User: The target is a MORN repeat protein from Arcticibacter: MKIKPLHLIVLCLLTASCRTNQFKDNLRHGRWVYKDSTSNDLLISKGRYRGGNEIGKWKHYNNGVLFRLEKFKGDRAKVVNYYPDQTVESLGTTGLDRSAEMIHWYYDGKWKFYSEDGKLDSIKIFNKGELVSAARAVE

The starting minibinder is: MSAREEVLKLFEEFLEEKAKEGVPPKEALKLLNKFIEEKKEEMPGITHFMKDLIGNFYEYYQKILEKLK

Predicted structure:
């Protein structure tokens, strides 16, 4: 059976979609995978870029165990951090400061912190990375 | 010690050094960002692992400064 032009185009698109760590117009674009080794351990971060910016879901692993999930919308992300047993450790929102002097990801708004038994331990309120208030949940 | 803990310890030691030198919080954050950019040569994904320290920087650094009083 001869390969029609459409079949070839579909095949090329499938192979292109498997590529990672690419640039478009000198900006990170598409699916990205970071693998960083220390001593005997491996840190992995996976997600997508568009125009050099994180988009969608980003997942972060320590030795294959997920410890952070981020969901980006523009310069903001909803974040969940996990204990090794996959119970929630903390959750909240991050923003990004793009000032000319530095790029800074900051905690913003309400952040909830949990103990390993799943009970709320404390709530902290941030204003662009600065702690405004903190309260322990069971005092 | 896990890989994440190993990386966090490196940056915590860096910040403790800056606190001992009396570096104000805003300047210490700038120095931390420069230190992270330098480490990207060895660990390209380092910023993603450091977001807890970066995102809650002022609370963390203020605690270090208070310990040194």
């Amino acid at each position: 059976m001869k390969i029609k032009p459409l079949h070839l185009i579909v095949l090329c698109l499938l192979t292109a979609s498997c590529r990672t760590n690419q640039f478009k117009d000198n900006l990170r674009h598409g699916r990205w995978v970071y693998k960083d080794s220390t001593s005997n351990d491996l840190l992995i971060s996976k997600g997508r870029y568009r125009g050099g910016n994180e988009i969608g879901k980003w997942k972060h692993y320590n030795n294959g165990v997920l410890f952070r999930l981020e969901k980006f919308k523009g310069d903001r992300a909803k974040v969940v951090n996990y204990y090794p047993d996959q119970t929630v450790e903390s959750l909240g929102t991050t923003g990004l400061d793009r000032s000319a002097e530095m790029i800074h990801w900051y905690y913003d708004g309400k952040w909830k912190f949990y103990s390993e038994d799943g009970k709320l331990d404390s709530i902290k309120i941030f204003n662009k990375g600065e702690l405004v208030s903190a309260a322990r949940a069971v005092e | 010690m896990s890989a994440r803990e190993e990386v966090l310890k490196l940056f915590e030691e860096f910040l403790e050094e800056k606190a001992k030198e009396g570096v104000p919080p805003k300047e210490a954050l700038k120095l931390l960002n420069k230190f992270i950019e330098e480490k990207k040569e060895e660990m390209p994904g380092i910023t993603h692992f450091m977001k807890d320290l970066i995102g809650n920087f002022y609370e963390y650094y203020q605690k270090i400064l208070e310990k040194l009083k």

Model: Nothing here is measured; every structure and every effect on binding comes from a prediction model.

User: Which better describes the binder's E59→Q variant: stronger than the starting design, or weaker?

Model: Much weaker, as predicted. E59, in helix 3, forms a salt bridge with the target's K124 and rests against its L131. Glutamine has a similar shape without the charge, and the model finds no reliable binding arrangement, which suggests the charge matters.

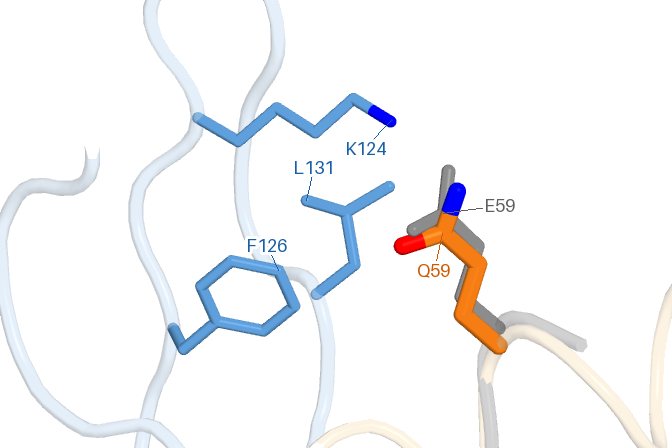
E59→Q near target K124, F126 and L131, with the old side chain gray, the new one orange and target residues blue. Here and below, any dashes link polar atoms that lie close in one sampled model; the text follows the consensus of the predictions, so the two can differ.

User: Quick check on E59→N: gain, loss or wash?

Model: A predicted loss. Asparagine still touches the target's L131, but the salt bridge to its K124 is gone. The contacts don't explain why this shorter amide does less harm than glutamine.

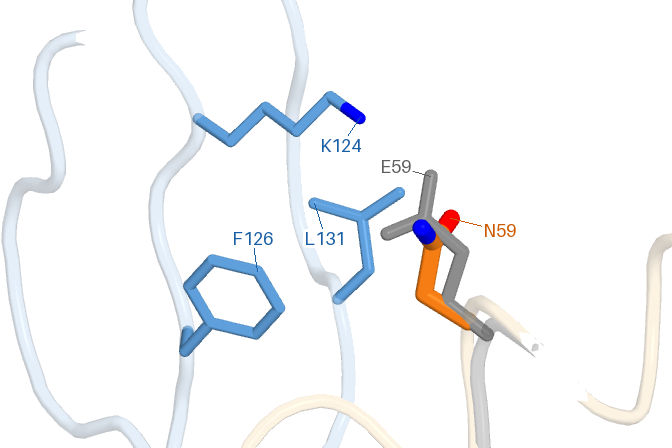
E59→N near target K124, F126 and L131.

User: If I drop N33→Q, do I miss a better binder?

Model: No, it is expected to bind about the same. In helix 2, glutamine keeps asparagine's contact with the target's M102 and adds a hydrogen bond to the backbone of its I103. Lost contacts at binder S2 and L29 may offset that, and the starting design remains the current lead.

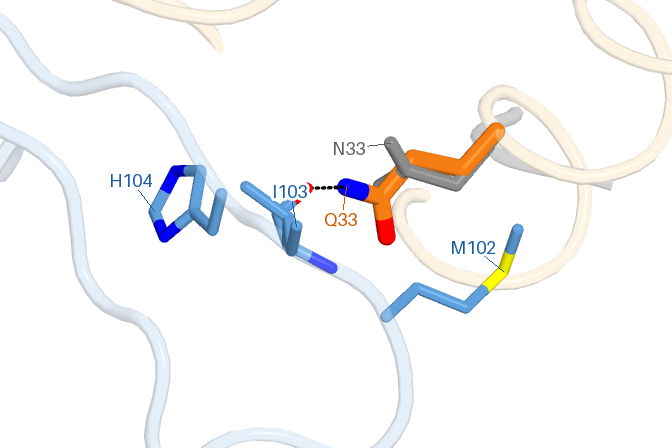
N33→Q near target M102, I103 and H104.

User: Rate I54→R: helps, hurts or neutral?

Model: It hurts badly in the prediction. I54, in helix 3, hydrogen-bonds to the target's H104 through the backbone, and with arginine no dependable complex emerges. A long, charged side chain may not fit where the chains approach so closely.

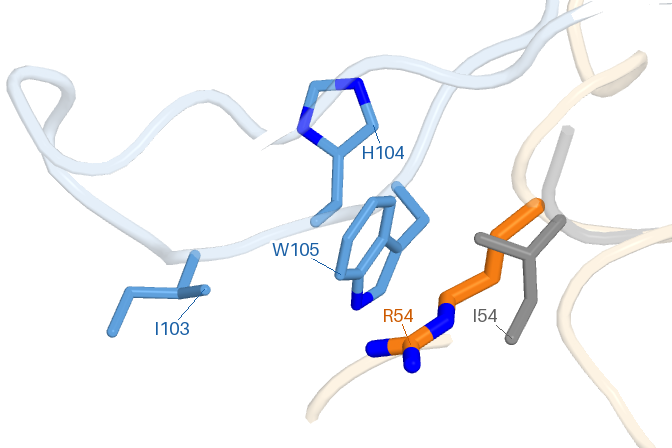
I54→R near target I103, H104 and W105.

User: Does binding get worse or better with A3→K?

Model: Far worse, most likely. A3, in helix 1, nestles among the target's T38, D41 and L43, with a backbone hydrogen bond to D41. Lysine could in principle pair with that aspartate, but the model cannot place the binder with confidence, perhaps for lack of room.

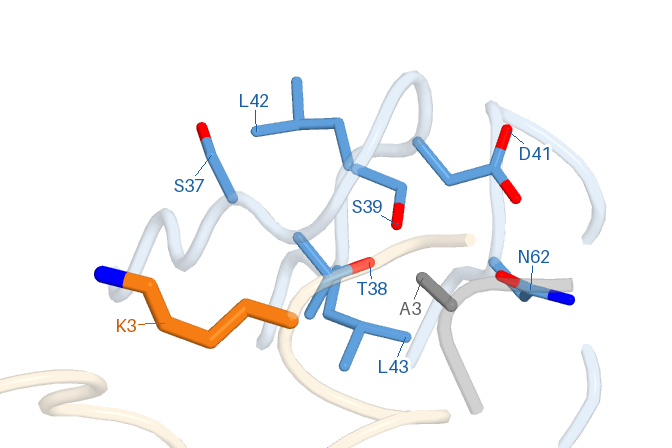
A3→K laid onto the earlier design's pose, near target T38, D41 and L43.

User: Any binding benefit from A3→F?

Model: None; it is a large predicted liability. Alanine's snug fit again gives way to an uncertain placement. Since an uncharged ring fares as poorly as lysine, size seems the likelier problem.

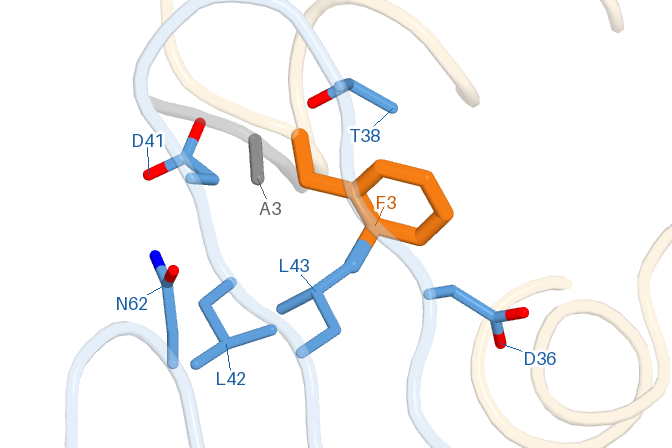
A3→F near target T38, D41 and L43.

User: Is G55→W stronger or weaker than the current lead?

Model: Much weaker, according to the model, which settles on no convincing complex. G55, in helix 3, makes a backbone-to-backbone hydrogen bond with the target's Y107. Glycine lets main chains come close, and tryptophan probably holds them apart.

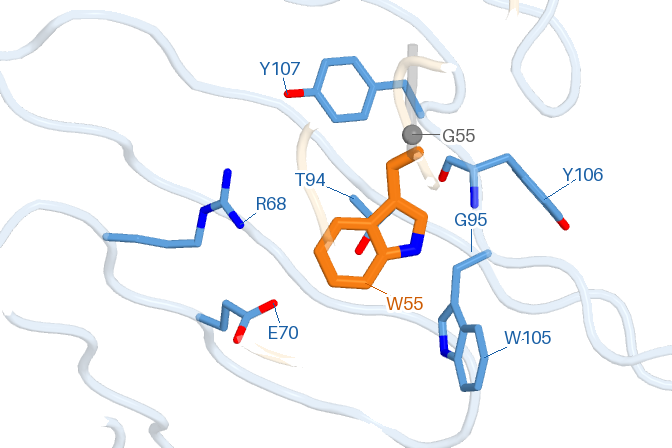
G55→W near target W105, Y106 and Y107.

User: And G45→F: gain, loss or wash?

Model: A predicted gain, making this the current lead. Glycine, early in helix 3, offers a backbone hydrogen bond to the target's D36, whereas phenylalanine lies against its D36, T38 and L43. The binder shifts: its P44 and H48 now reach target D36, while its A3 leaves target T38 and L43. The ring plausibly covers that patch better than alanine does.

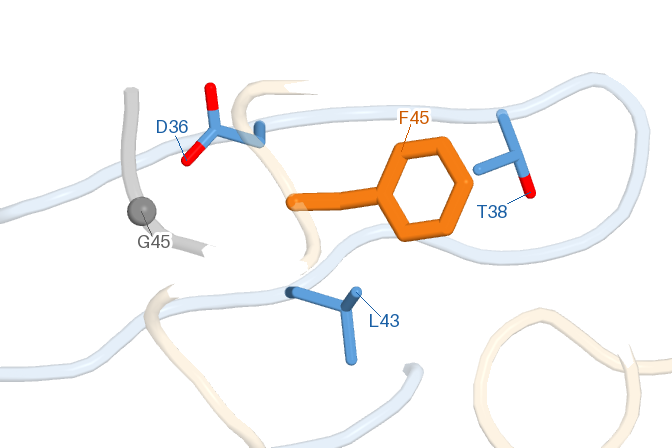
G45→F near target D36, T38 and L43, with the old binder laid onto the new pose.

User: Would leaving out L29→Q mean missing a better binder?

Model: No, predicted binding falls sharply. L29, in helix 2, sits against the target's M102 and H104, while glutamine only grazes H104. Binder G55 and N56 also lose their hold on target Y107, so the nonpolar leucine may steady the neighboring interface too.

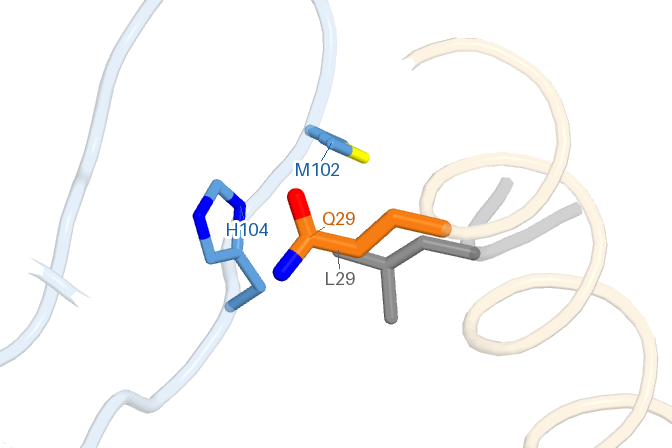
L29→Q near target M102 and H104.

User: How does L8→K rate: helpful, harmful or neutral?

Model: Helpful in the prediction, so it joins F45 in the current lead. Neither residue at this helix 1 position makes lasting contact with the target. Elsewhere, binder I54 regains its backbone bond to target H104, and binder D52 settles against target R68 while losing a hydrogen bond to target Y107. Any effect seems indirect, and the contacts don't reveal its cause.

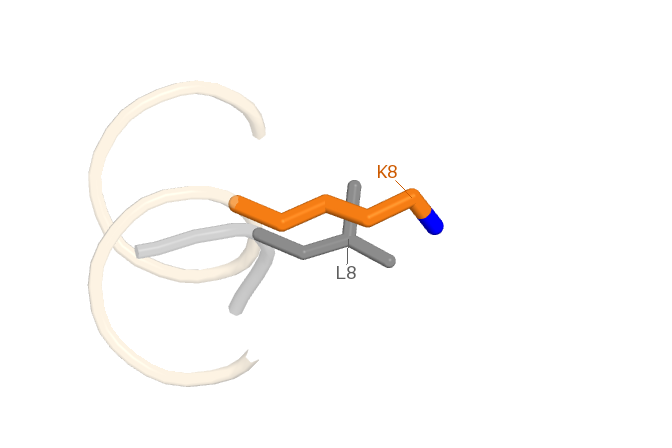
L8→K, with no target residue close enough to be drawn.

User: Is binding worse or better with D52→A?

Model: Most likely far worse. D52, in helix 3, forms a salt bridge with the target's R68; alanine has only a backbone hydrogen bond to its Y107. The binder moves, and its L29 leaves target M102 and H104. New salt bridges appear elsewhere but apparently cannot replace this anchor.

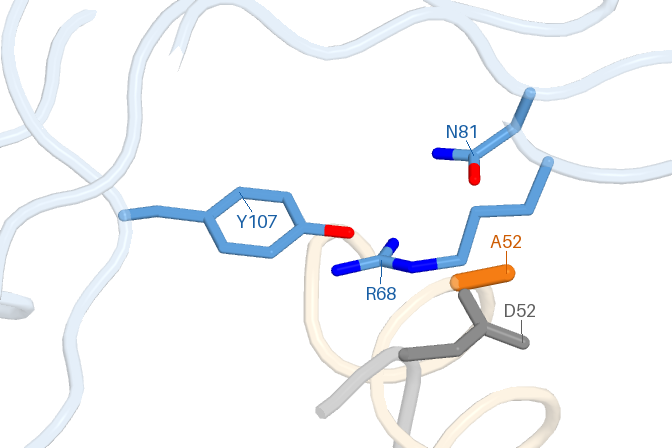
D52→A near target R68, N81 and Y107.

User: Any benefit from K30→F?

Model: None, it is a predicted liability. In the current lead, this helix 2 lysine only brushes the target's E101 and M102. Phenylalanine leans on E101, but binder L29 loses target M102 and binder I54 loses its backbone bond to target H104. A ring probably suits this acidic neighbor less well than a flexible, positive side chain.

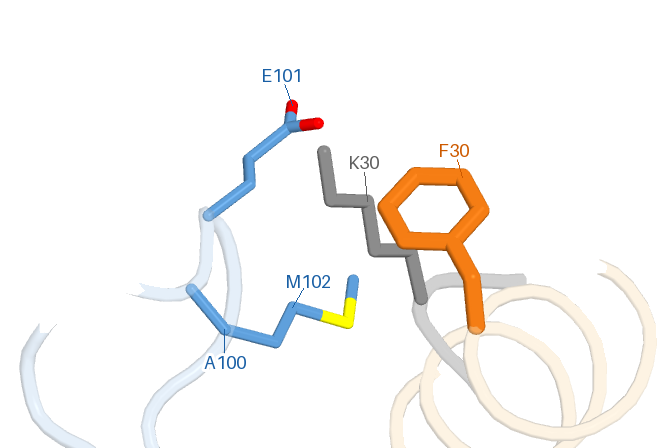
K30→F near target A100, E101 and M102.

User: Which describes L29→K, a stronger binder or a weaker one?

Model: A far weaker one, by prediction. Leucine's fit against the target's M102 and H104 is replaced by no trustworthy arrangement at all. Together with the glutamine result, this suggests the site needs a nonpolar side chain.

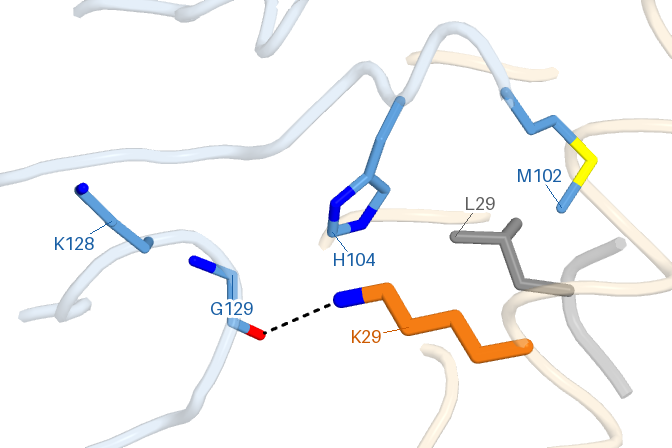
L29→K near target M102 and H104.

User: Quick check on E59→D: gain, loss or wash?

Model: A computed loss. Aspartate keeps the salt bridge with the target's K124 but gives up glutamate's contacts with its F126 and L131. Charge alone seems insufficient; the extra carbon probably helps reach those nonpolar neighbors.

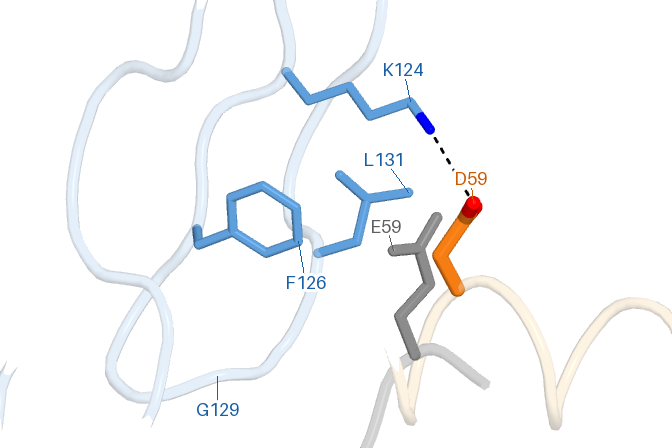
E59→D near target K124, F126 and L131.

User: Do I pass up a better binder by skipping Y58→S?

Model: No, binding is expected to decline. Y58, in helix 3, spreads across the target's H104, G129 and E130. Serine trades that for a hydrogen bond to the backbone of target L131, apparently too little to replace the ring's broad surface.

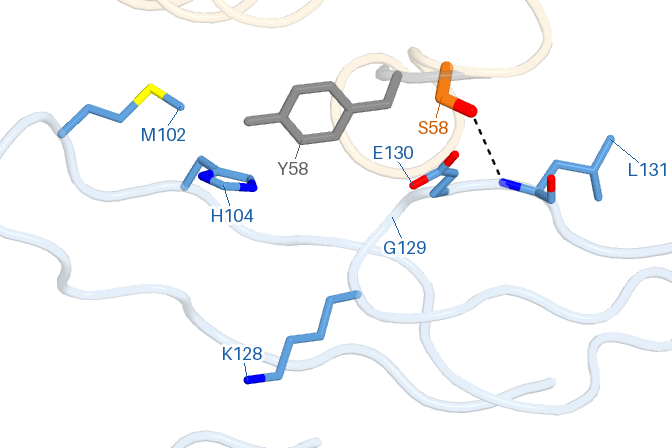
Y58→S near target H104, G129, E130 and L131.

User: Rate F45→I: helps, hurts or neutral?

Model: It hurts greatly in the model. Phenylalanine covers the target's T38 and L43, whereas isoleucine meets its D36, L43 and I44. The binder shifts, and its L29 loses target M102. Being nonpolar is seemingly not enough here, and the flat ring may fit better than a branched chain.

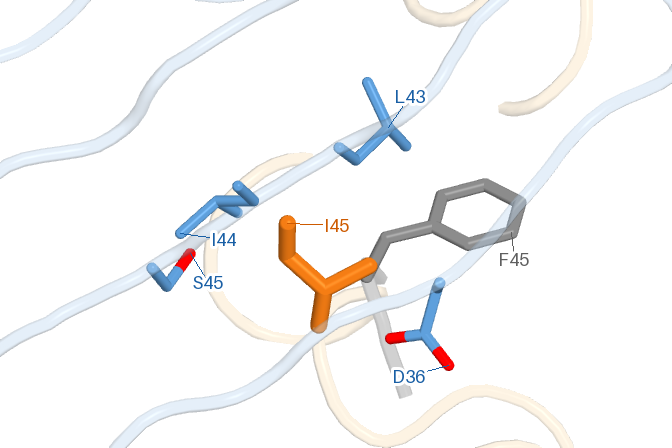
F45→I near target D36, L43 and I44, with the old binder laid onto the new pose.

User: Does E59→L make binding worse or better?

Model: Much worse, the model predicts. Leucine touches the target's K124 without a salt bridge and misses its F126 and L131. Binder I54 and G55 also lose their backbone bonds. Taken together, the variants at this position suggest a need for both glutamate's charge and its reach.

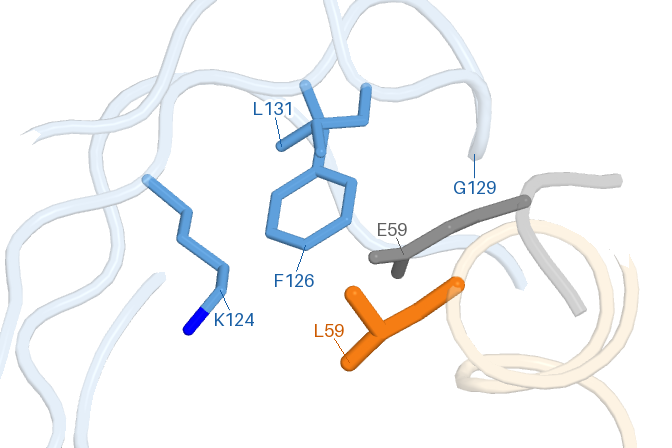
E59→L near target K124, F126 and L131.

User: Any binding benefit from I54→S?

Model: Yes, a predicted benefit, and it enters the current lead alongside K8 and F45. Serine gives up isoleucine's packing against the target's H104 but keeps the backbone hydrogen bond. Binder Y58 also leaves H104, while binder D52 gains a hydrogen bond and close contact with target Y107. A small residue may let helix 3 seat better, consistent with the poor result for arginine.

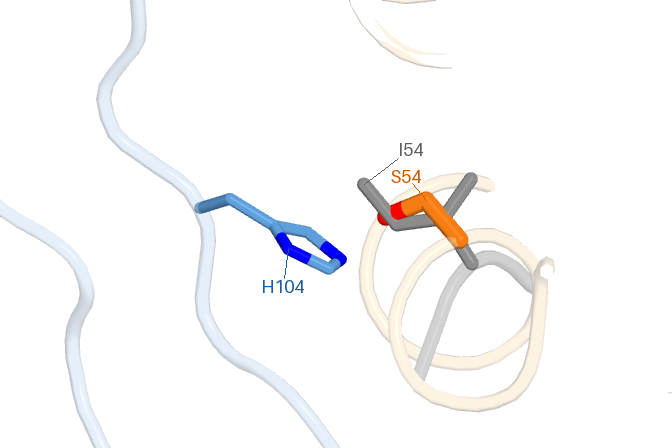
I54→S near target H104.

User: Is A3→Y stronger or weaker than the current lead?

Model: Far weaker, as modelled. Alanine touches the target's D41 and bonds to it through the backbone. Tyrosine instead lies on target T38 and L43, the binder shifts, and its F45 loses T38. The two rings may compete for that patch, though the lysine and phenylalanine results suggest bulk is unwelcome here even without F45.

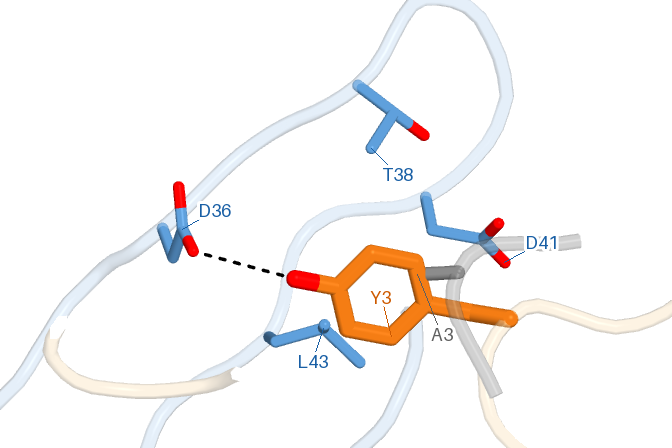
A3→Y near target D36, T38, D41 and L43.

User: Which design is best overall?

Model: The one carrying L8→K + G45→F + I54→S, which is predicted to bind far better than the start, with a confidently modelled interface.

Its sequence is: MSAREEVKKLFEEFLEEKAKEGVPPKEALKLLNKFIEEKKEEMPFITHFMKDLSGNFYEYYQKILEKLK

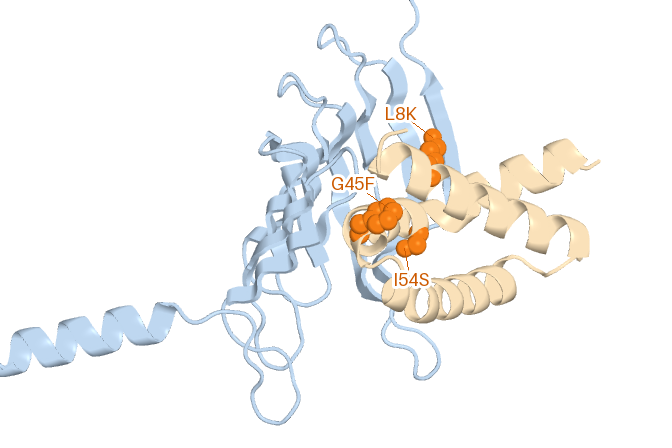
The whole final complex, with the target pale blue, the binder pale orange and side chains that differ from the start as orange spheres.

User: What does this target want from a binder?

Model: The predictions favor an interface carried mainly by helix 3. They favor acids at binder positions 52 and 59, facing the target's R68 and K124, with glutamate's length at 59. Rings suit binder position 45, over target T38 and L43, and position 58, over target G129 and E130. Binder H48, F49 and K51 also contact the target, but no variant tests them.

Small residues are favored where backbones meet: binder A3 by target D41, S54 by target H104 and G55 by target Y107. In helix 2, the predictions prefer leucine at 29, against target M102 and H104, and lysine at 30, which ends up in a salt bridge with target E101. Lysine at binder position 8 is favored for unclear reasons.

They argue against bulk at binder positions 3, 54 and 55, polar residues at 29, isoleucine at 45, and removing either acid.